Changes to a nanobody against a halobacterial output domain

The target is a halobacterial output domain-containing protein from Haloarculaceae.

Target sequence: MEHTRNPDTSMTVAVVEAVSSFENCEPTTLAPLYRVVDTDALDALFATGPGASGDRGCAVSFEFSDSHVTIENSERIVVEPATATRVPSN

Starting nanobody, numbered sequentially rather than by an antibody scheme: QVQLVETGGGLVQPGGSLRLSCTASGFISSNALKTWYRQAPGKQRELVAVISANGDRTNYTDSVRGRFTISRDNTKNMVYLQMNSLKPEDTAVYYCNVLGYGSWGQGTQVTVSS

Co-folded model of the target and the binder:
């Protein structure tokens, strides 16, 4: 699922909105994002104006809640089901 | 789990330069953000610089903008901080961090004193 970041919000808020929408839950039911990423660094990275060419498709990615999050640029967040399926017993 | 080792600190005079390096033992995803923080005595740790996984985005705290440059070499799992025009207020222990890996190393001491 692709989510467009509202430019008036921090990237931290945008990620929480994208994941709660994807998982069909209230944002307050998610674990705190700061437990899996440095939210100050994340917000700082996207607080400035245009970066270099953003066509590469991934500035950062991580797992959060039951989802895999990819931030491609200041406006585009891609949320997918968690990809960690390497369970030896299954 | 991931061990981070910061090197390159030292004692320099105001106006001097240092280049800090950060190496990681263990697995680090190529999709991870990399950061430098610093902590002066009696103060909270503060963000100094951040660089995106692919290196095309950076940001700096205002007090170092134009003087410090963060860079990375993904083939060597290295992150660097070039520090120019150093000032006494830059005196601190400098830490690198990798977004999503919550461990901190011992840091490297930078002392700027006349």
């Amino acid at each position: 699922m692709e989510h467009t970041r509202n430019p008036d919000t921090s990237m931290t808020v945008a990620v929480v909105e994208a994941v709660s929408s994807f998982e069909n839950c209230e944002p307050t039911t998610l674990a705190p994002l700061y437990r899996v990423v440095d939210t100050d660094a994340l917000d700082a990275l996207f607080a400035t104006g245009p970066g270099a060419s953003g066509d590469r498709g991934c500035a950062v990615s991580f797992e959060f809640s039951d989802s895999h999050v990819t931030i491609e640029n200041s406006e585009r967040i891609v949320v997918e089901p968690a990809t960690a399926t390497r369970v030896p017993s299954n | 789990q991931v061990q981070l080792v910061e090197t390159g600190g030292g004692l320099v005079q105001p106006g001097g330069s240092l280049r800090l390096s950060c190496t990681a033992s263990g697995f680090i995803s190529s999709n991870a953000l990399k950061t430098w923080y610093r902590q002066a005595p009696g103060k909270q740790r503060e963000l100094v610089a951040v660089i995106s996984a692919n290196g095309d985005r950076t940001n700096y705290t205002d007090s170092v903008r134009g003087r410090f440059t963060i860079s990375r070499d993904n083939t060597k799992n290295m992150v660097y901080l070039q520090m120019n025009s150093l000032k006494p207020e830059d005196t601190a222990v400098y830490y690198c961090n990798v977004l999503g890996y919550g461990s901190w190393g011992q840091g490297t001491q930078v002392t700027v004193s006349s």

All structures and outcomes here come from computation, and none is measured by experiment.

The first round changes Ile51 to Tyr, Asn54 to Trp and Thr58 to Gly, and the predicted effect on binding is strongly unfavorable. Within CDR2, Asn54 hydrogen-bonds to the backbone of target Cys58, while the other two only graze the target. The variant has no reliable pose, so crowding by the new rings is only a guess. The starting nanobody remains the working design.

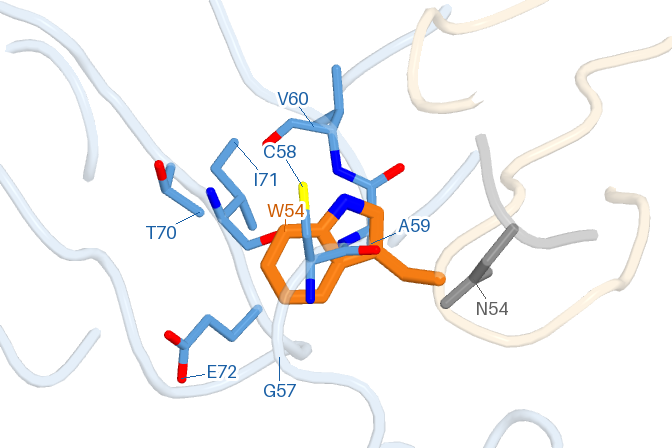
Asn54 to Trp is overlaid on the earlier pose near target Cys58 and Ala59, with the old side chain gray, the new one orange and target residues blue. Here and below, any dashes link polar atoms that lie close in one sampled model; the text counts only contacts that most of the models share.

Once Ser52 to Phe, Thr58 to Ser and Leu99 to Lys are made, the binder is predicted to hold the target far more loosely. Ser52 lies against target Leu45 and Ala59, and Leu99, in CDR3, against target Val37 and Asp38. Lysine might seem a good partner for that aspartate, but no dependable complex emerges, and the changes are dropped.

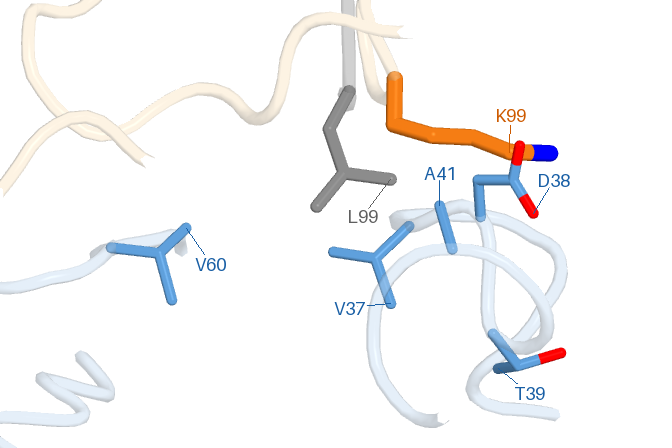
Leu99 to Lys is overlaid on the earlier pose beside target Val37 and Asp38.

Ser52 to Ala with Leu99 to Asn seems to leave predicted affinity about intact. Ala52 keeps contact with target Leu45, while Asn99 only brushes the residues leucine rested on. Hydrogen bonds to the backbone of target Ser61 and Cys58 also lapse. Neither original side chain appears essential, but the working design stands.

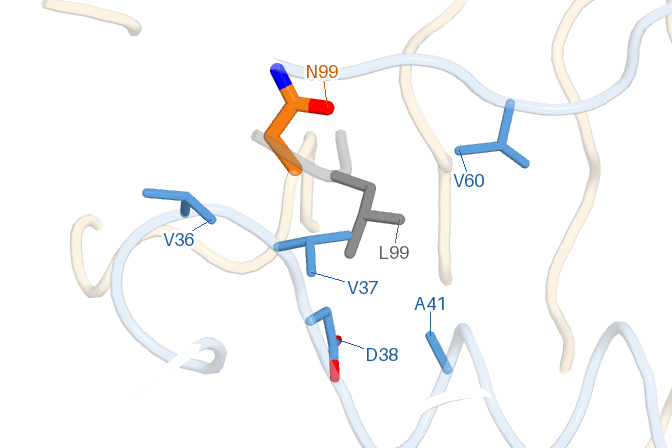
Leu99 to Asn is shown with target Val36, Val37 and Asp38.

Consider Ser52 to Ala, Ala53 to Gly and Tyr101 to Leu. Predicted affinity is raised, and this becomes the working design. Gly53 keeps the backbone hydrogen bond to target Ala59, and the binder's Asn54 and Gly55 gain backbone bonds to target Ala59 and Gly57. Glycine's flexibility may let CDR2 settle along this strand edge. Ala52 touches only lightly, as does Leu101, which reaches target Arg35 and Val37 where tyrosine had no steady contact.

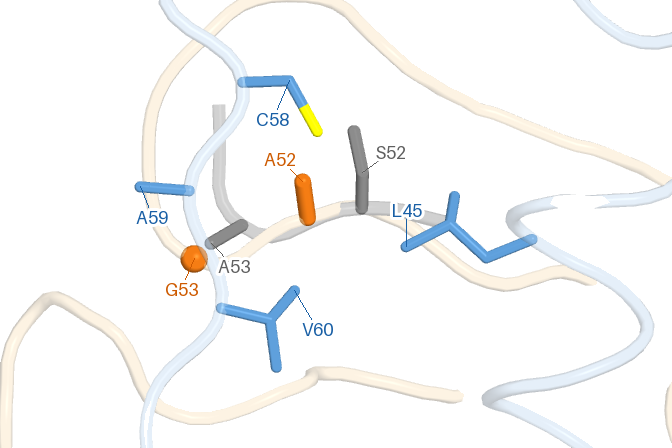
Ser52 to Ala and Ala53 to Gly are shown with target Leu45, Cys58, Ala59 and Val60.

Where Ile28 to Thr, Asn31 to Gly and Gly55 to Lys are made, modelled affinity climbs, and all three are carried forward. Lys55 forms a salt bridge with target Asp55, displacing the binder's Arg57 from that role. It also bonds to the backbone of target Arg56 and Gly57 and lies along Gly57 to Ala59, a plausible use of its long chain and charged tip. In CDR1, Gly31 gives up side-chain contacts but keeps the backbone bond to target Ser61. Position 28 makes no steady contact either way.

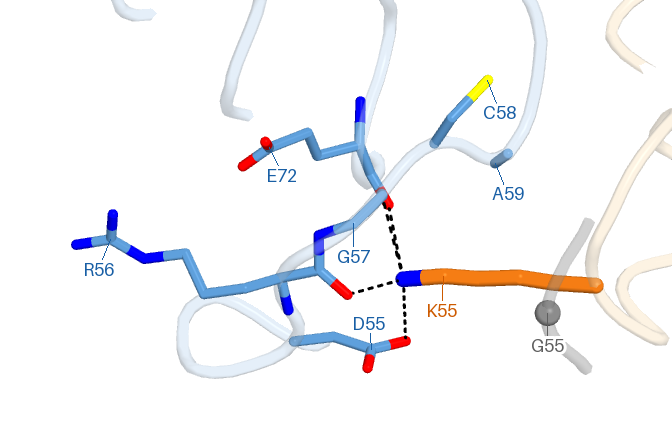
Gly55 to Lys is shown with the target stretch from Asp55 to Ala59.

Leu99 to Asn with Gly100 to Ser is expected to raise affinity, and the pair joins the working design. Asn99 trades leucine's contacts with target Val36, Val37 and Phe62 for a hydrogen bond to the Ser61 backbone, keeping its backbone bond to Asp38. Ser100 takes over against target Val36, and Leu101 moves onto target Asp38. Asn99 brought no gain in the third round, so its value may depend on Ser100 or the intervening changes.

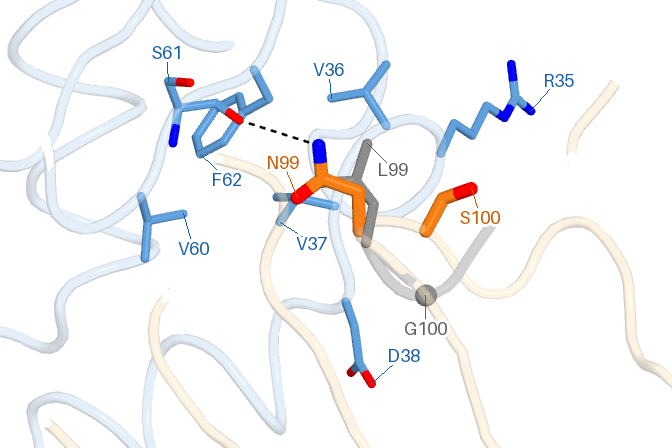
Leu99 to Asn and Gly100 to Ser are shown with target Val36, Asp38, Ser61 and Phe62.

For Gly53 to Leu, Arg57 to Asn and Thr58 to Ile, the computed effect is highly unfavorable. The binder shifts, and positions 53 and 54 lose their backbone bonds to target Ala59. Arg57 had rested on target Leu45 and Phe46 while bonding to the backbone of Leu45 and Pro50; the shorter asparagine meets only target Cys58. Either loss could contribute, and nothing is kept.

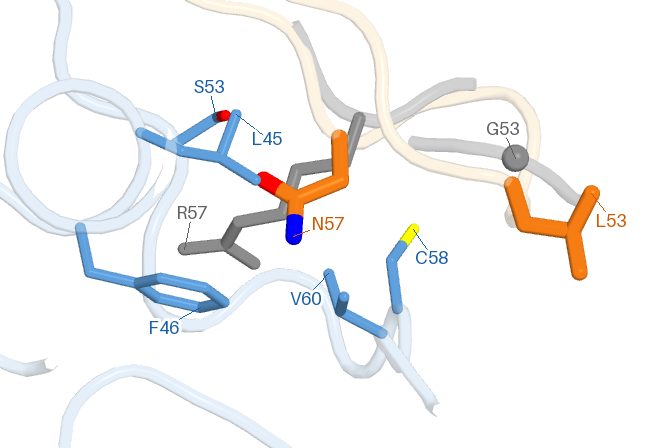
Arg57 to Asn and Gly53 to Leu are shown near target Leu45, Phe46 and Cys58, with the old binder overlaid on the new pose.

With Gly31 to Met, Lys55 to Leu and Ser100 to Ile adopted, predicted binding is much looser. Met31 lies across target Ala59 to Ser61 but loses the backbone bond. Leu55 cannot replace lysine's bond to target Arg56, Ile100 leaves target Val36, and Asn99 loses both its hydrogen bonds. Added hydrophobic surface seems a poor exchange for these polar links.

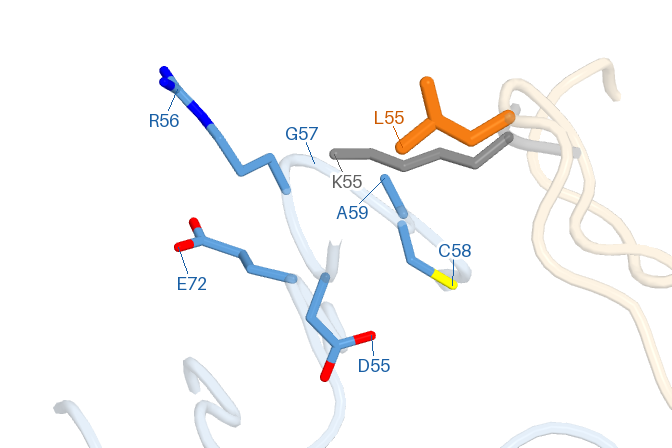
Lys55 to Leu is shown with target Arg56, Gly57 and Cys58.

Gly31 to His, Leu33 to Phe and Ser100 to Gly together seem to diminish modelled affinity. His31 adds contacts at target Cys58 and Ser61, and Phe33 extends leucine's reach from target Ala41, Leu42 and Val60 to Val37 and Asp38. However, Gly100 lets go of target Val36, Asn99 loses its bond to target Ser61, and Leu101 leaves target Asp38. The loosened CDR3 may outweigh the additions in CDR1.

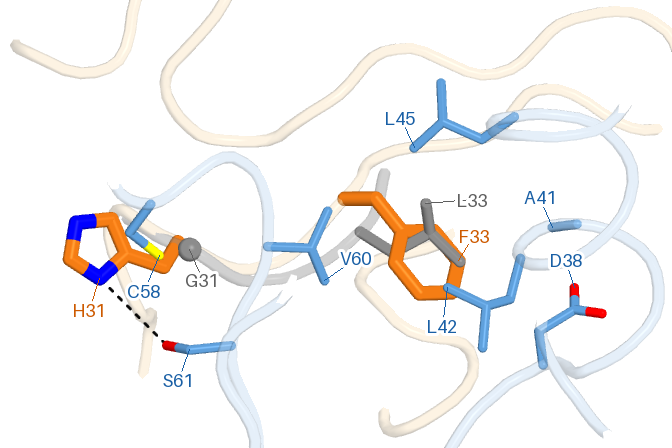
Leu33 to Phe and Gly31 to His are shown with target Ala41, Leu42, Val60 and Ser61.

Next come Ile51 to Leu, Ala52 to Leu and Arg57 to Met. Relative to the working design, predicted affinity is sharply lowered, and the binder cannot be placed with confidence. Methionine lacks the hydrogen-bond donors arginine offers the target backbone, and leucine may not fit where Ala52 meets target Ala59.

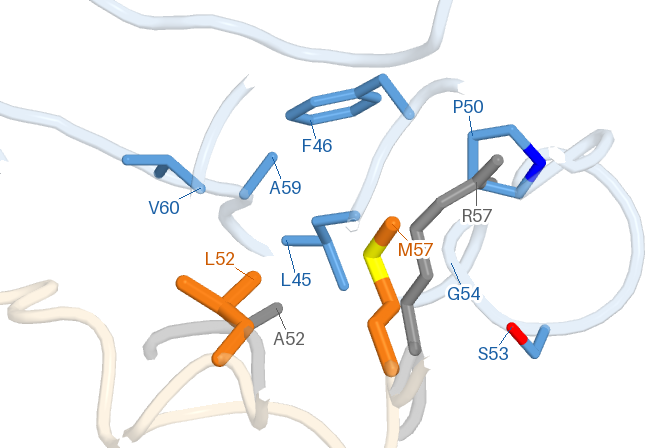
Arg57 to Met and Ala52 to Leu are shown with target Leu45, Phe46, Pro50 and Ala59.

Where Ala52 to Val, Asn54 to Val and Asn59 to Leu are made, computed affinity falls steeply, with no trustworthy pose. Branched valines could disturb the close approach to target Ala59. Leucine also cannot make the side-chain hydrogen bond that Asn59 can offer the backbone of target Ala44, in the neighboring helix.

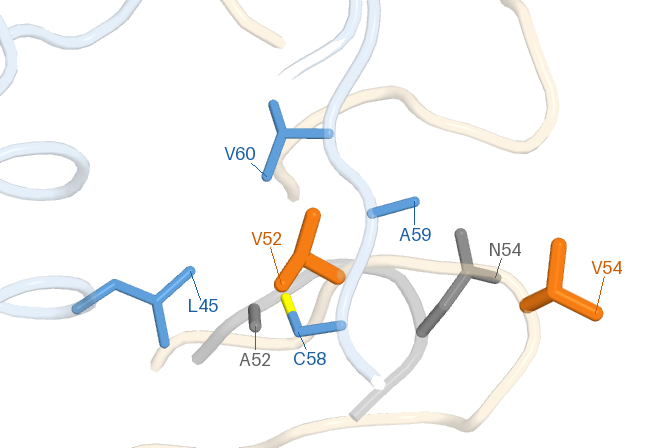
Ala52 to Val and Asn54 to Val are shown with target Leu45, Cys58 and Ala59.

Ala32 to Ser, Lys55 to Thr and Asn59 to Val are expected to lower affinity. Position 32 still just skims target Ser61. Thr55 retains only the contact with target Ala59, and Val59 rests on target Ala44 and Leu45 without a hydrogen bond. Arg57 regains its salt bridge to target Asp55, which apparently does not cover these losses.

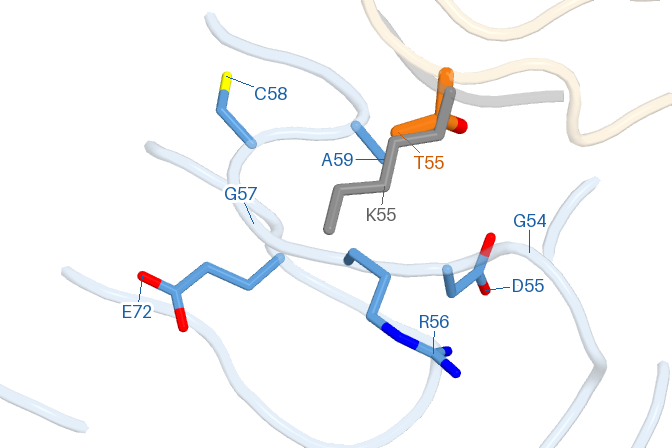
Lys55 to Thr is shown with the target stretch from Asp55 to Ala59.

Thr35 to Lys, Val50 to Phe and Asn54 to Trp have a severely unfavorable predicted effect. All three add bulk: Thr35 sits near target Asp38 and Ala41, Val50 against the helix at Ala41 and Leu45, and Asn54 at the strand edge. As in the earlier round with Trp54, no credible pose results, so crowding is plausible but cannot be located.

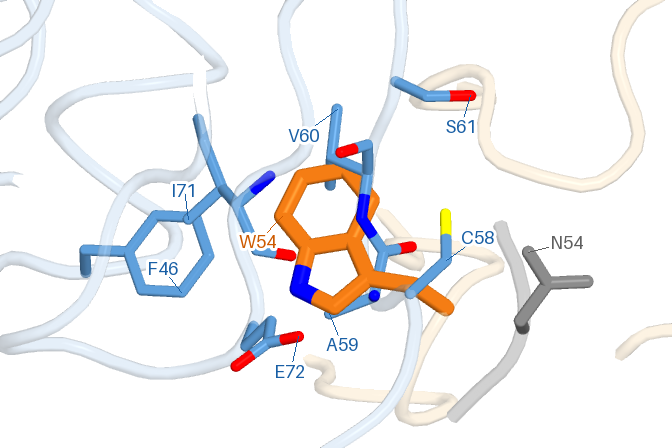
Asn54 to Trp is overlaid on the earlier pose near target Cys58, Ala59 and Val60.

Once Gly31 to Arg, Gly53 to Ala and Lys55 to Gly are in place, the binder is modelled as binding far more weakly. Arg31 touches target Ser61 without the backbone bond, and Gly55 hardly reaches the loop that lysine held. Positions 53 and 54 both lose their bonds to target Ala59, suggesting that even a methyl group at 53 may hinder the pairing.

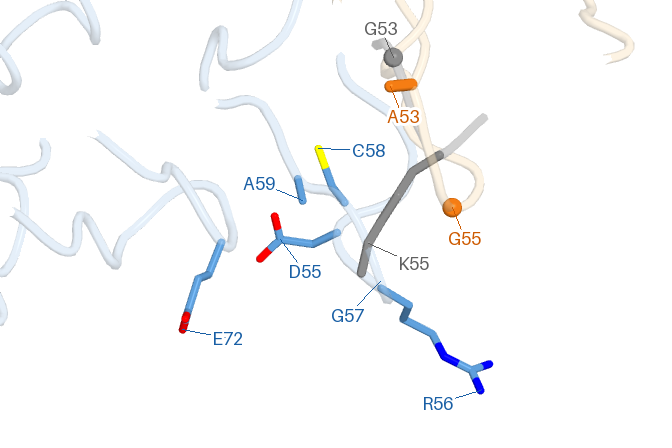
Lys55 to Gly and Gly53 to Ala are shown with the target stretch from Arg56 to Ala59.

Gly53 to Val, Ser100 to Lys and Leu101 to Val seem to cut predicted affinity greatly. Lys100 spreads over target Val36 to Asp38 without forming a salt bridge, while Val101 loses steady contact and Asn99 its bond to target Ser61. Val53 keeps its own bond to target Ala59, but Asn54 does not, as with every replacement of Gly53.

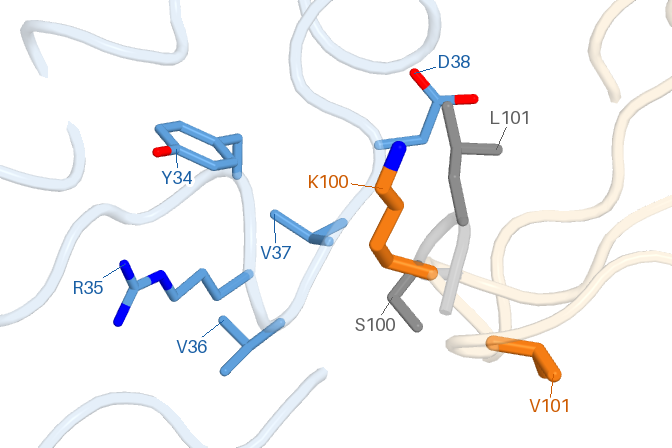
Ser100 to Lys and Leu101 to Val are shown with target Val36, Val37 and Asp38.

Take Leu33 to Ala, Asn59 to Asp and Leu101 to Ile. Expected affinity is lowered drastically, and no convincing complex forms. Alanine probably leaves a gap against target Ala41, Leu42 and Val60, and aspartate, unlike asparagine, cannot donate a side-chain hydrogen bond to the target backbone at Ala44.

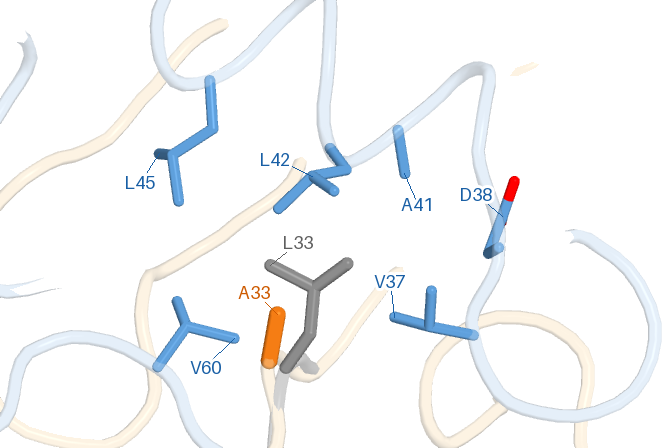
Leu33 to Ala is overlaid on the earlier pose among target Ala41, Leu42 and Val60.

Where Asn54 to Gly and Leu101 to Ile are made, predicted affinity drops. Gly54 keeps the backbone bond to target Ala59 and Ile101 still rests on target Asp38, so the contacts do not explain the result.

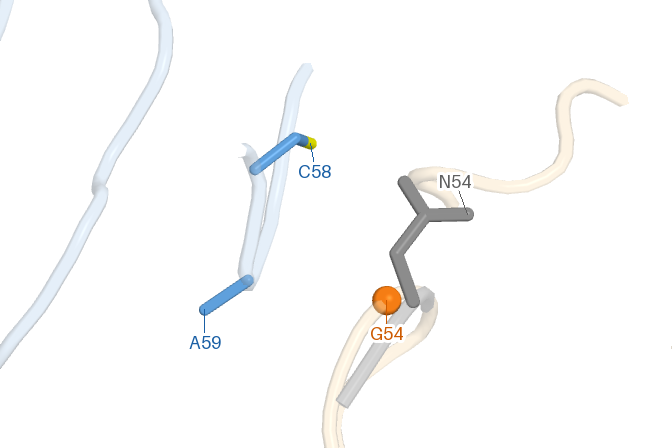
Asn54 to Gly is shown with target Cys58 and Ala59.

The best design is the working design from the sixth round, carrying Thr28, Gly31, Ala52, Gly53, Lys55, Asn99, Ser100 and Leu101. It is predicted to bind far better than the start, with moderate confidence in its interface.

Final sequence: QVQLVETGGGLVQPGGSLRLSCTASGFTSSGALKTWYRQAPGKQRELVAVIAGNKDRTNYTDSVRGRFTISRDNTKNMVYLQMNSLKPEDTAVYYCNVNSLGSWGQGTQVTVSS

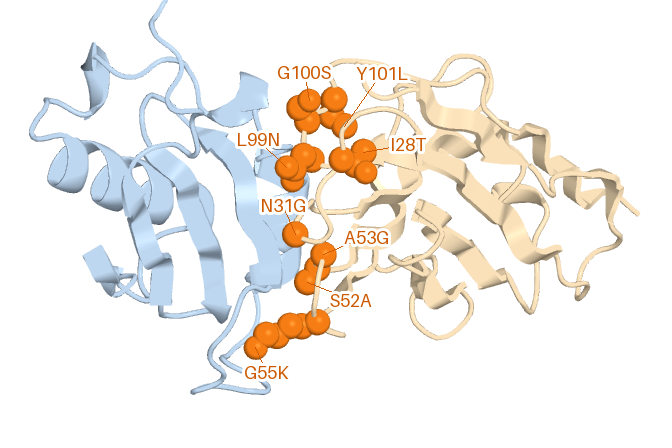
The final complex shows the target in pale blue, the binder in pale orange and the changed side chains as orange spheres.

The predictions favor a binder that pairs its backbone with the target strand at Ala59 and Ser61, using Gly31, Gly53 and Asn54, with a small residue at 52. Beside that strand, they favor moderately sized hydrophobic side chains, Leu33, Leu47 and Val50, over target Ala41, Leu42, Leu45 and Val60. Hydrogen-bond donors hold the edges: Lys55 to the target backbone at Arg56, Arg57 at Leu45 and Pro50, and Asn59 at Ala44, with framework Tyr37 bonding to target Asp38. In CDR3, they favor Asn99 bridging target Asp38 and Ser61, supported by Ser100 and Leu101.

They disfavor added bulk at binder positions 50 to 54, shrinking Leu33, and exchanging those donors for hydrophobic or shorter side chains. Because every round combines changes, these preferences are inferred from groups, and no single change is tested alone.